# Side-chain choices in a minibinder for a bacterial DUF1018 protein

A surface that mixes carboxylates with hydrophobic side chains poses a chemical problem: a binder must cover the nonpolar patches without stripping water from charges it cannot pair. The target, a bacterial DUF1018 domain-containing protein, presents such a site, largely on helices, to a 93-residue helical minibinder. All structures and outcomes here come from prediction, with no laboratory measurement.

Target sequence: MRLGFRLKHHFFSAFRELFVHHHGSLEFRAKIFALLIAANEEATVENYVLIKNIGLKLYKDDTDRANLLMLSSKELVKKVKENNGLDIDSLAFNIQKELKIVPRYAKKIDVDALREFLKYTYDNDTLAYQENILEFLQKIKDETLNQNKG

Starting binder: DELREIVRELLRLLRRFRRRISSGTSSDEIRRFFRYVRRYFWQSFKRASSRMSSRELYQILLIFRRFIRIIRRRRLNRSDIDEFIRFLQRFLQ

A model of the two together, with the target as the first chain:
């Protein structure tokens, strides 16, 4: 009984680690989108349509995964906007921390693609903020890729 | 430290403007000044970013978020300038 319980816990823990690994990149991408969109207090549905379209391209028209990406991003933005245990600073910190743990995720940061979201931002102060976020993302991507070369 | 030099220059700009504020200084004039200082900060950041660590980049994001929060306030006055000066001084400690 007790030995079987401990082995069961080890297998369950290993299974959870494998499950997190398979879905970790989707959540990472959702954090990137949420960081950029949450900076826009007047973000509209077009932002989420754009995520869905990006997801369809990334996942070879897998609608379920594209929807999960869009919905995961939307939930993170909602948490930031409602001050529900998440803010833009902690989200940016979490992205940096995740890049230290899984450096290969740096390739998933596509700043040129992210610029498309700025087309749906009409406030100049918000645009400047989003451009700062894009520069930050580009820099941490480049820094992570350069560290992996050495 | 690139960040510390940028913060010192921001403080010089803010203190100079604060000395010029009078009862006739409008909220819009103060907001335009904050936008000017934010643009200066952005340009300084872009020049120095290749030499900055990830920790410094995170701190830059904190400073820029504070600019945006202040610029978005409905009304601005002298106390907003004093608040931002106090905030920036923490980065020099």
């Amino acid at each position: 009984m007790r030995l079987g319980f401990r082995l069961k816990h080890h297998f369950f823990s290993a299974f959870r680690e494998l499950f997190v690994h398979h879905h970790g990149s989707l959540e990472f991408r959702a954090k990137i989108f949420a960081l950029l969109i949450a900076a826009n207090e007047e973000a509209t549905v077009e932002n989420y349509v754009l995520i869905k379209n990006i997801g369809l391209k990334l996942y070879k028209d897998d609608t379920d995964r594209a929807n999960l990406l869009m919905l995961s991003s939307k939930e993170l933005v909602k948490k930031v906007k409602e001050n529900n245990g998440l803010d833009i600073d902690s989200l940016a910190f979490n992205i940096q921390k995740e890049l230290k743990i899984v450096p290969r995720y740096a390739k998933k940061i596509d700043v040129d693609a992210l610029r498309e979201f700025l087309k749906y931002t009409y406030d100049n102060d918000t645009l400047a903020y989003q451009e700062n976020i894009l520069e930050f993302l580009q820099k941490i991507k480049d820094e992570t890729l350069n560290q992996n070369k050495g | 430290d690139e960040l510390r030099e940028i913060v010192r220059e921001l403080l010089r700009l803010l203190r100079r403007f604060r000395r010029r504020i009078s009862s006739g200084t409008s909220s819009d004039e103060i907001r335009r000044f904050f936008r000017y200082v934010r643009r200066y900060f952005w340009q300084s950041f872009k020049r120095a970013s290749s030499r900055m660590s990830s920790r410094e980049l995170y701190q830059i994001l904190l400073i820029f978020r504070r600019f945006i929060r202040i610029i978005r306030r409905r009304r601005l006055n002298r106390s907003d300038i004093d608040e931002f000066i106090r905030f920036l001084q923490r980065f020099l400690q």

Each design is compared with the parent sequence, the highest-ranking binder up to that point. Mutated residues belong to the binder, and their contact partners to the target.

## Phe45→Met, Leu62→Ala, Arg65→Met

Phe45, in binder helix 2, touches target Glu135. In helix 3, Leu62 rests against Asp89, while Arg65 forms a salt bridge with Asp89 and contacts Tyr129. The design ranks lower and cannot be placed reliably on the target. Losing a charge pair and nonpolar bulk may both contribute.

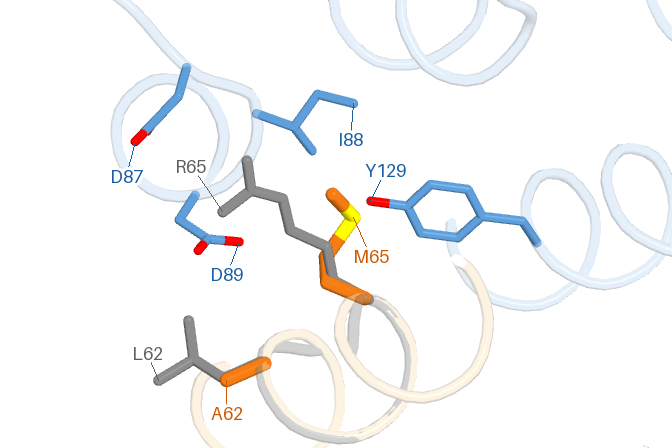
Arg65→Met and Leu62→Ala, overlaid on the parent's pose near target Asp87, Ile88, Asp89 and Tyr129, with old side chains gray, new ones orange and target residues blue. These views use one predicted model apiece and draw its polar contacts as dashes; the discussion ignores those that don't recur across predictions.

## Arg35→Lys, Lys46→Arg, Leu61→Met

In helix 2, Arg35 pairs with target Asp125 and Lys46 has no lasting partner; Leu61, in helix 3, touches Phe136. The calculation favors this design, which becomes the parent sequence. Lys35 and Arg46 make no persistent contact, but Met61 reaches Tyr129, Ile133 and Phe136, with a backbone hydrogen bond involving Asn132. Flexible, unbranched methionine may fit this hydrophobic patch better, although this design alone cannot assign credit.

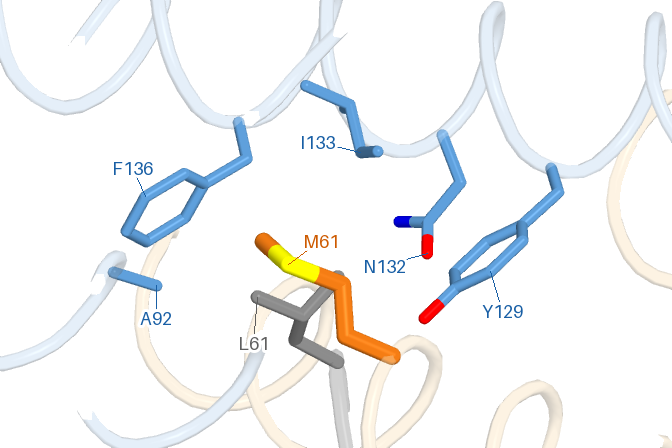
Leu61→Met beside target Tyr129, Asn132, Ile133 and Phe136.

## Ser50→Asn, Leu57→Phe

Ser50, in helix 2, grazes target Glu135 and Lys139. Leu57, in helix 3, lies against both and Phe136, with a backbone hydrogen bond involving Asn132. The pair is predicted to be harmful, and the binding geometry becomes uncertain. A rigid ring may crowd the space leucine fills, though Asn50 could also be responsible.

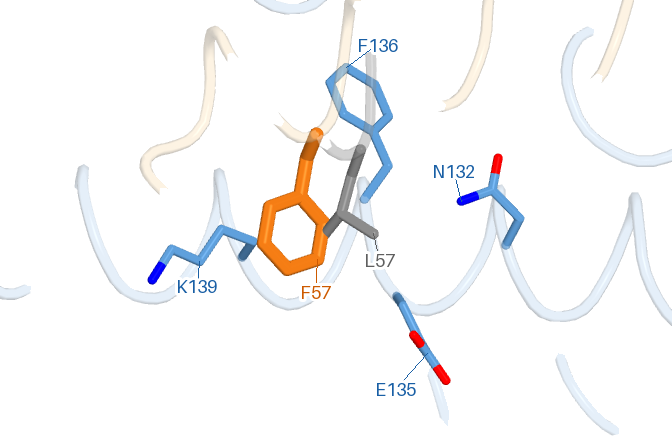
Leu57→Phe near target Asn132, Glu135, Phe136 and Lys139.

## Met61→Leu

This mutation restores leucine where Met61 contacts target Tyr129, Ile133 and Phe136. It is predicted to diminish binding sharply, and no dependable pose emerges. Because Lys35 and Arg46 remain, the comparison isolates methionine's value, probably its reach into the patch.

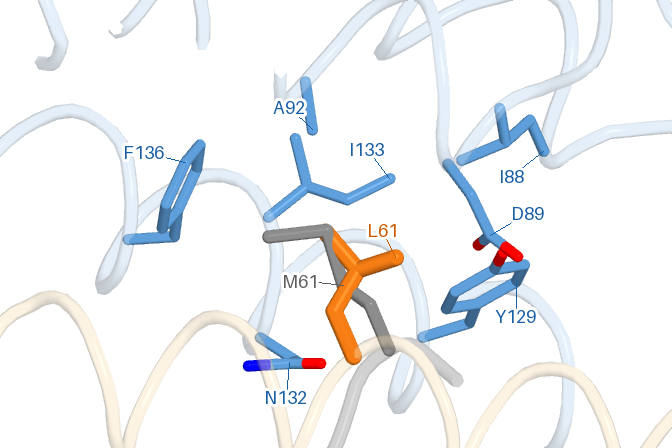
Met61→Leu among target Ile88, Tyr129, Ile133 and Phe136.

## Arg38→Asn, Tyr58→Leu, Ile60→Tyr

Arg38, in helix 2, forms a salt bridge with target Asp125. In helix 3, Tyr58 touches Ala92 and Phe136 and hydrogen-bonds to the Asp89 backbone, while Ile60 meets Asn132. The design ranks far lower, with its placement unresolved. The lost charge, the lost ring or added bulk at 60 could each explain this.

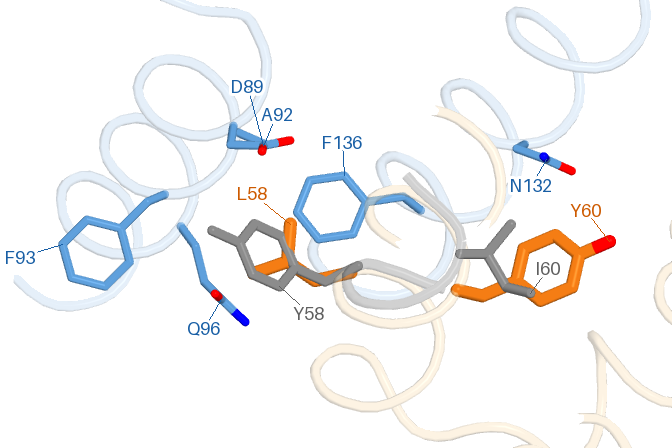
Tyr58→Leu and Ile60→Tyr near target Asp89, Ala92, Asn132 and Phe136.

## Tyr58→Phe, Ile68→Leu

Tyr58 holds the contacts just described, and Ile68, further along helix 3, touches target Tyr129. These mutations are predicted to be beneficial and are carried forward. Phe58 gives up the hydrogen bond but lies against Asp89, Ala92 and Phe136, and Leu68 spans Asp125, Thr126 and Tyr129. Binder Lys35 and Arg72 gain salt bridges to target Asp125 and Asp123, respectively. The hydroxyl appears dispensable, and leucine may help through its shape and helix propensity, but the effects are not separated.

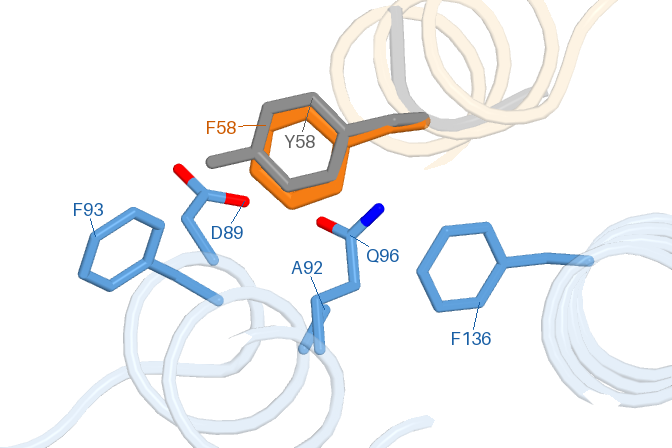
Tyr58→Phe beside target Asp89, Ala92, Phe93 and Phe136.

## Trp42→Tyr

Trp42, in helix 2, rests against target Ala128 and Glu131. Its replacement is predicted to boost binding greatly, giving a new parent sequence. Tyr42 keeps Ala128 and now touches and hydrogen-bonds to Asp125, while binder Lys35 and Arg46 lose their salt bridges. Tyrosine probably suits this spot because its ring covers a small nonpolar residue while its hydroxyl satisfies a carboxylate.

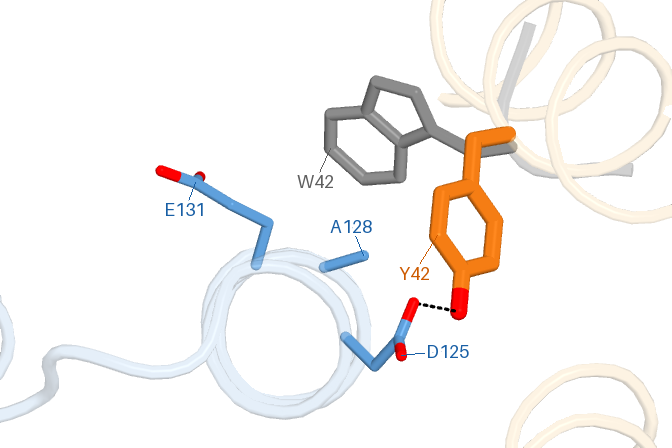
Trp42→Tyr near target Asp125, Ala128 and Glu131.

## Arg38→Val, Ser49→Ala

In helix 2, Arg38 pairs with target Asp125 and Ser49 touches Glu135. The calculation strongly disfavors this design. Val38 and Ala49 still touch those partners, but the salt bridge at 38 is gone, as is the hydrogen bond from binder Tyr42. Binder Lys35 pairs with Asp125 instead, apparently without making up the loss.

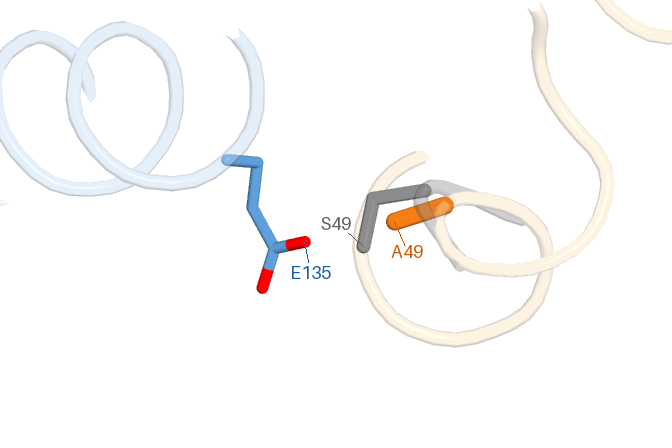
Ser49→Ala beside target Glu135.

## Arg32→Glu, Phe45→Met

Arg32, in helix 2, has no lasting partner, whereas Phe45 covers target Glu131, Asn132 and Glu135. The combination is predicted to be highly deleterious. Neither new residue holds a contact, and binder Tyr42 leaves Asp125. The missing ring is a likely cause, and extra negative charge may also be unwelcome near an acidic surface.

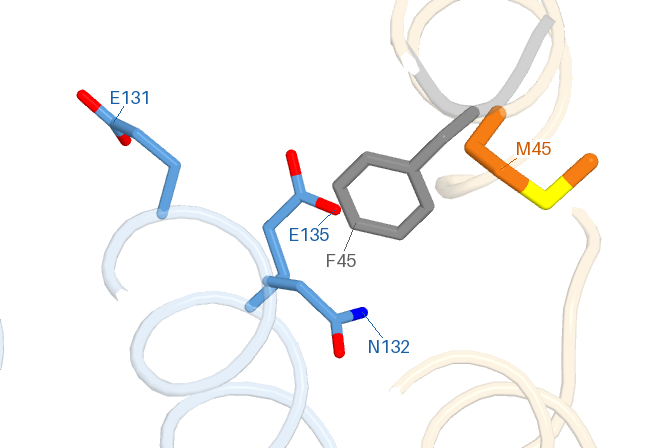
Phe45→Met near target Glu131, Asn132 and Glu135.

## Ser54→Val, Leu57→Tyr, Arg72→Ser

Along helix 3, Ser54 touches target Lys139 and hydrogen-bonds to Glu143, and Leu57 contacts Glu135, Phe136 and Lys139. Arg72 forms salt bridges with Glu41 and Asp123 and a hydrogen bond with Thr126. This design ranks much lower and yields no trustworthy pose. Removing polar anchors from both ends of the interface may be responsible, as may the ring at 57.

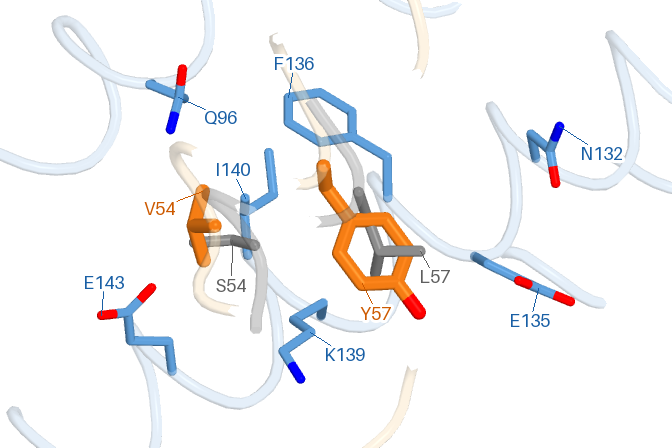
Ser54→Val and Leu57→Tyr near target Glu135, Phe136, Lys139 and Glu143.

## Ser53→Met

Ser53, in the loop between helices 2 and 3, only brushes target Lys139 and Glu143. The mutation is predicted to be very harmful, leaving the complex poorly defined. Such light contacts do not explain the result; methionine may disturb the turn or lack room.

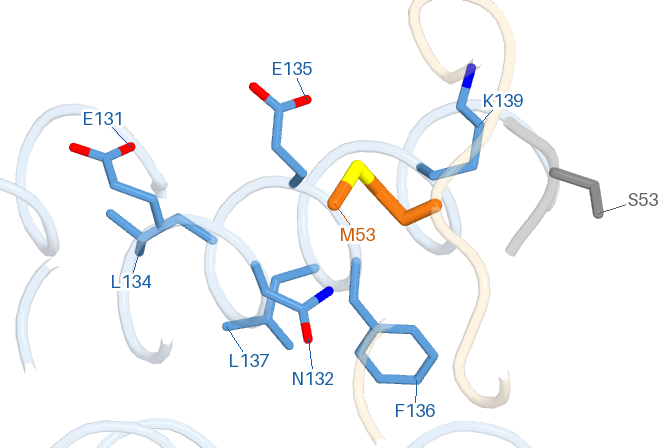
Ser53→Met, overlaid on the parent's pose near target Glu135, Phe136 and Lys139.

## Tyr42→Arg, Leu57→Tyr, Phe58→Tyr

Tyr42 engages target Asp125 and Ala128, while Leu57 and Phe58 both touch Phe136. The design is heavily disfavored by the calculation. Arg42 abandons those partners for a salt bridge with Glu135, which binder Phe45 and Ser49 no longer touch. Tyr57 loses the backbone bond with Asn132, and Tyr58 regains one with Asp89. The new polar contacts seem not to repay those displaced.

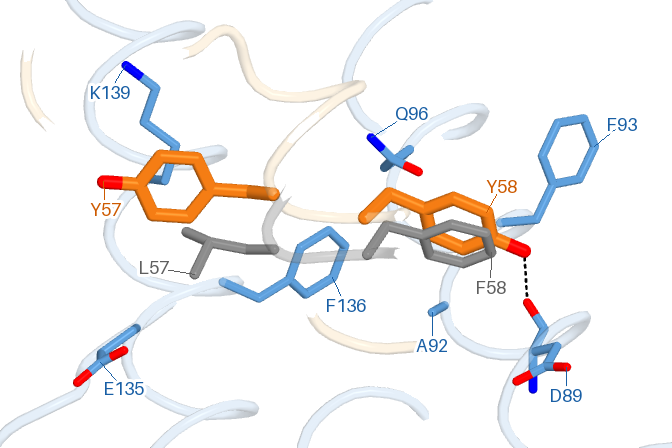
Phe58→Tyr and Leu57→Tyr near target Asp89, Ala92, Phe136 and Lys139.

## Met61→Glu, Ile71→Met, Arg72→Gln

In helix 3, Met61 now contacts target Ile88 as well as Tyr129, Ile133 and Phe136; Ile71 skims Asp125, and Arg72 pairs with Glu41 and Asp123. Predicted binding diminishes greatly, with no reliable placement. Burying a carboxylate in the hydrophobic patch should be costly, and neutral glutamine cannot form salt bridges.

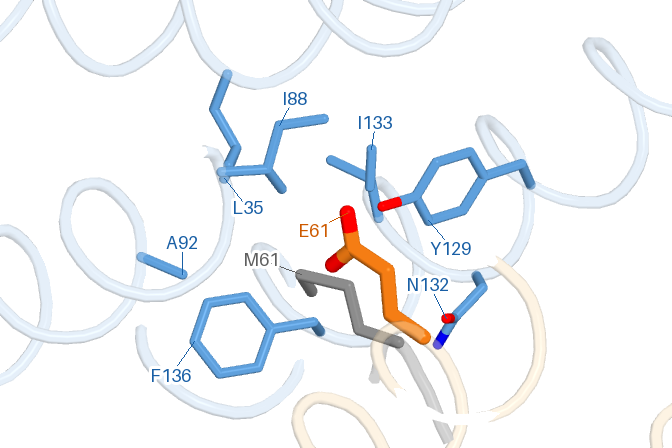
Met61→Glu, overlaid on the parent's pose among target Ile88, Tyr129, Ile133 and Phe136.

## Phe45→Met

Here the ring covering target Glu131, Asn132 and Glu135 is replaced on its own. The mutation is predicted to be strongly deleterious. Met45 keeps no persistent contact, and binder Ser49 loses Glu135. This change alone therefore suffices for a large loss, perhaps because a flat ring covers these polar side chains better than a flexible chain does.

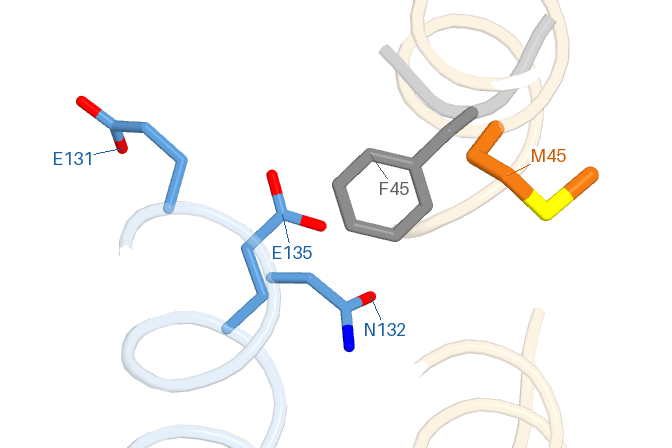
Phe45→Met beside target Glu131, Asn132 and Glu135.

## Glu2→Ile, Arg47→Ala

Neither Glu2, in helix 1, nor Arg47, in helix 2, has a stable target contact. The design ranks lower. The new residues also make no lasting contact, yet binder Tyr42 loses Asp125 and Ser49 loses Glu135. Direct contacts offer no explanation; altered helix packing is one possibility.

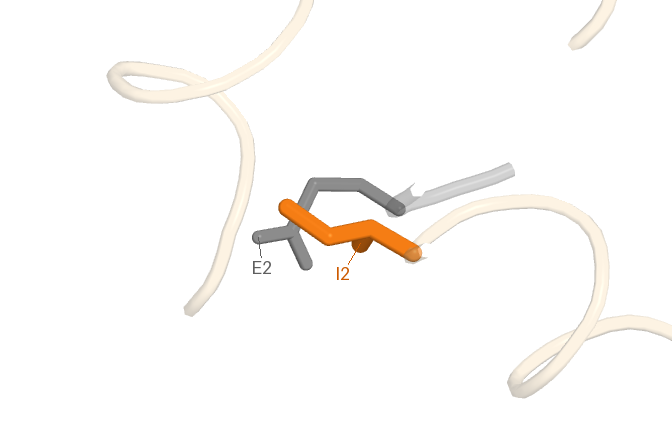
Glu2→Ile, with no target residue close enough to be drawn.

## What the predictions favor

The best design carries Arg35→Lys, Trp42→Tyr, Lys46→Arg, Tyr58→Phe, Leu61→Met and Ile68→Leu. It ranks far higher than the starting binder, and its interface is predicted with confidence.

Final binder: DELREIVRELLRLLRRFRRRISSGTSSDEIRRFFKYVRRYFYQSFRRASSRMSSRELFQIMLIFRRFLRIIRRRRLNRSDIDEFIRFLQRFLQ

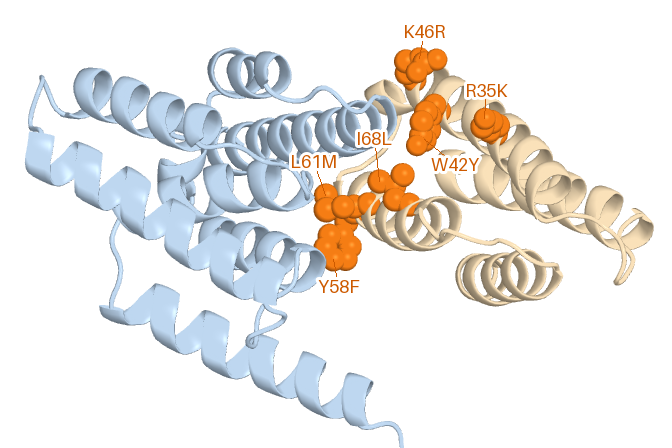
The final complex, with the target pale blue, the binder pale orange and side chains that differ from the start as orange spheres.

The predictions favor a hydrophobic center on binder helix 3, with Met61 reaching target Ile88, Tyr129, Ile133 and Phe136, flanked by binder Leu57, Phe58, Phe64 and Leu68. On helix 2, they favor tyrosine at 42, hydrogen-bonded to target Asp125, and phenylalanine at 45, over Glu131, Asn132 and Glu135. Single mutations support the choices at 42, 45 and 61, and a small serine at 53; the rest draws on combined mutations or modelled contacts.

Around this center, the favored design pairs the target's acids: binder Arg38 with Asp125, Arg65 with Asp87 and Asp89, Arg72 with Glu41 and Asp123, and Ser54 with Glu143. The calculations argue against leucine at 61 and methionine at 45 or 53, and less directly against aromatic rings at 57, charge at 42 or 61, and removal of these polar partners.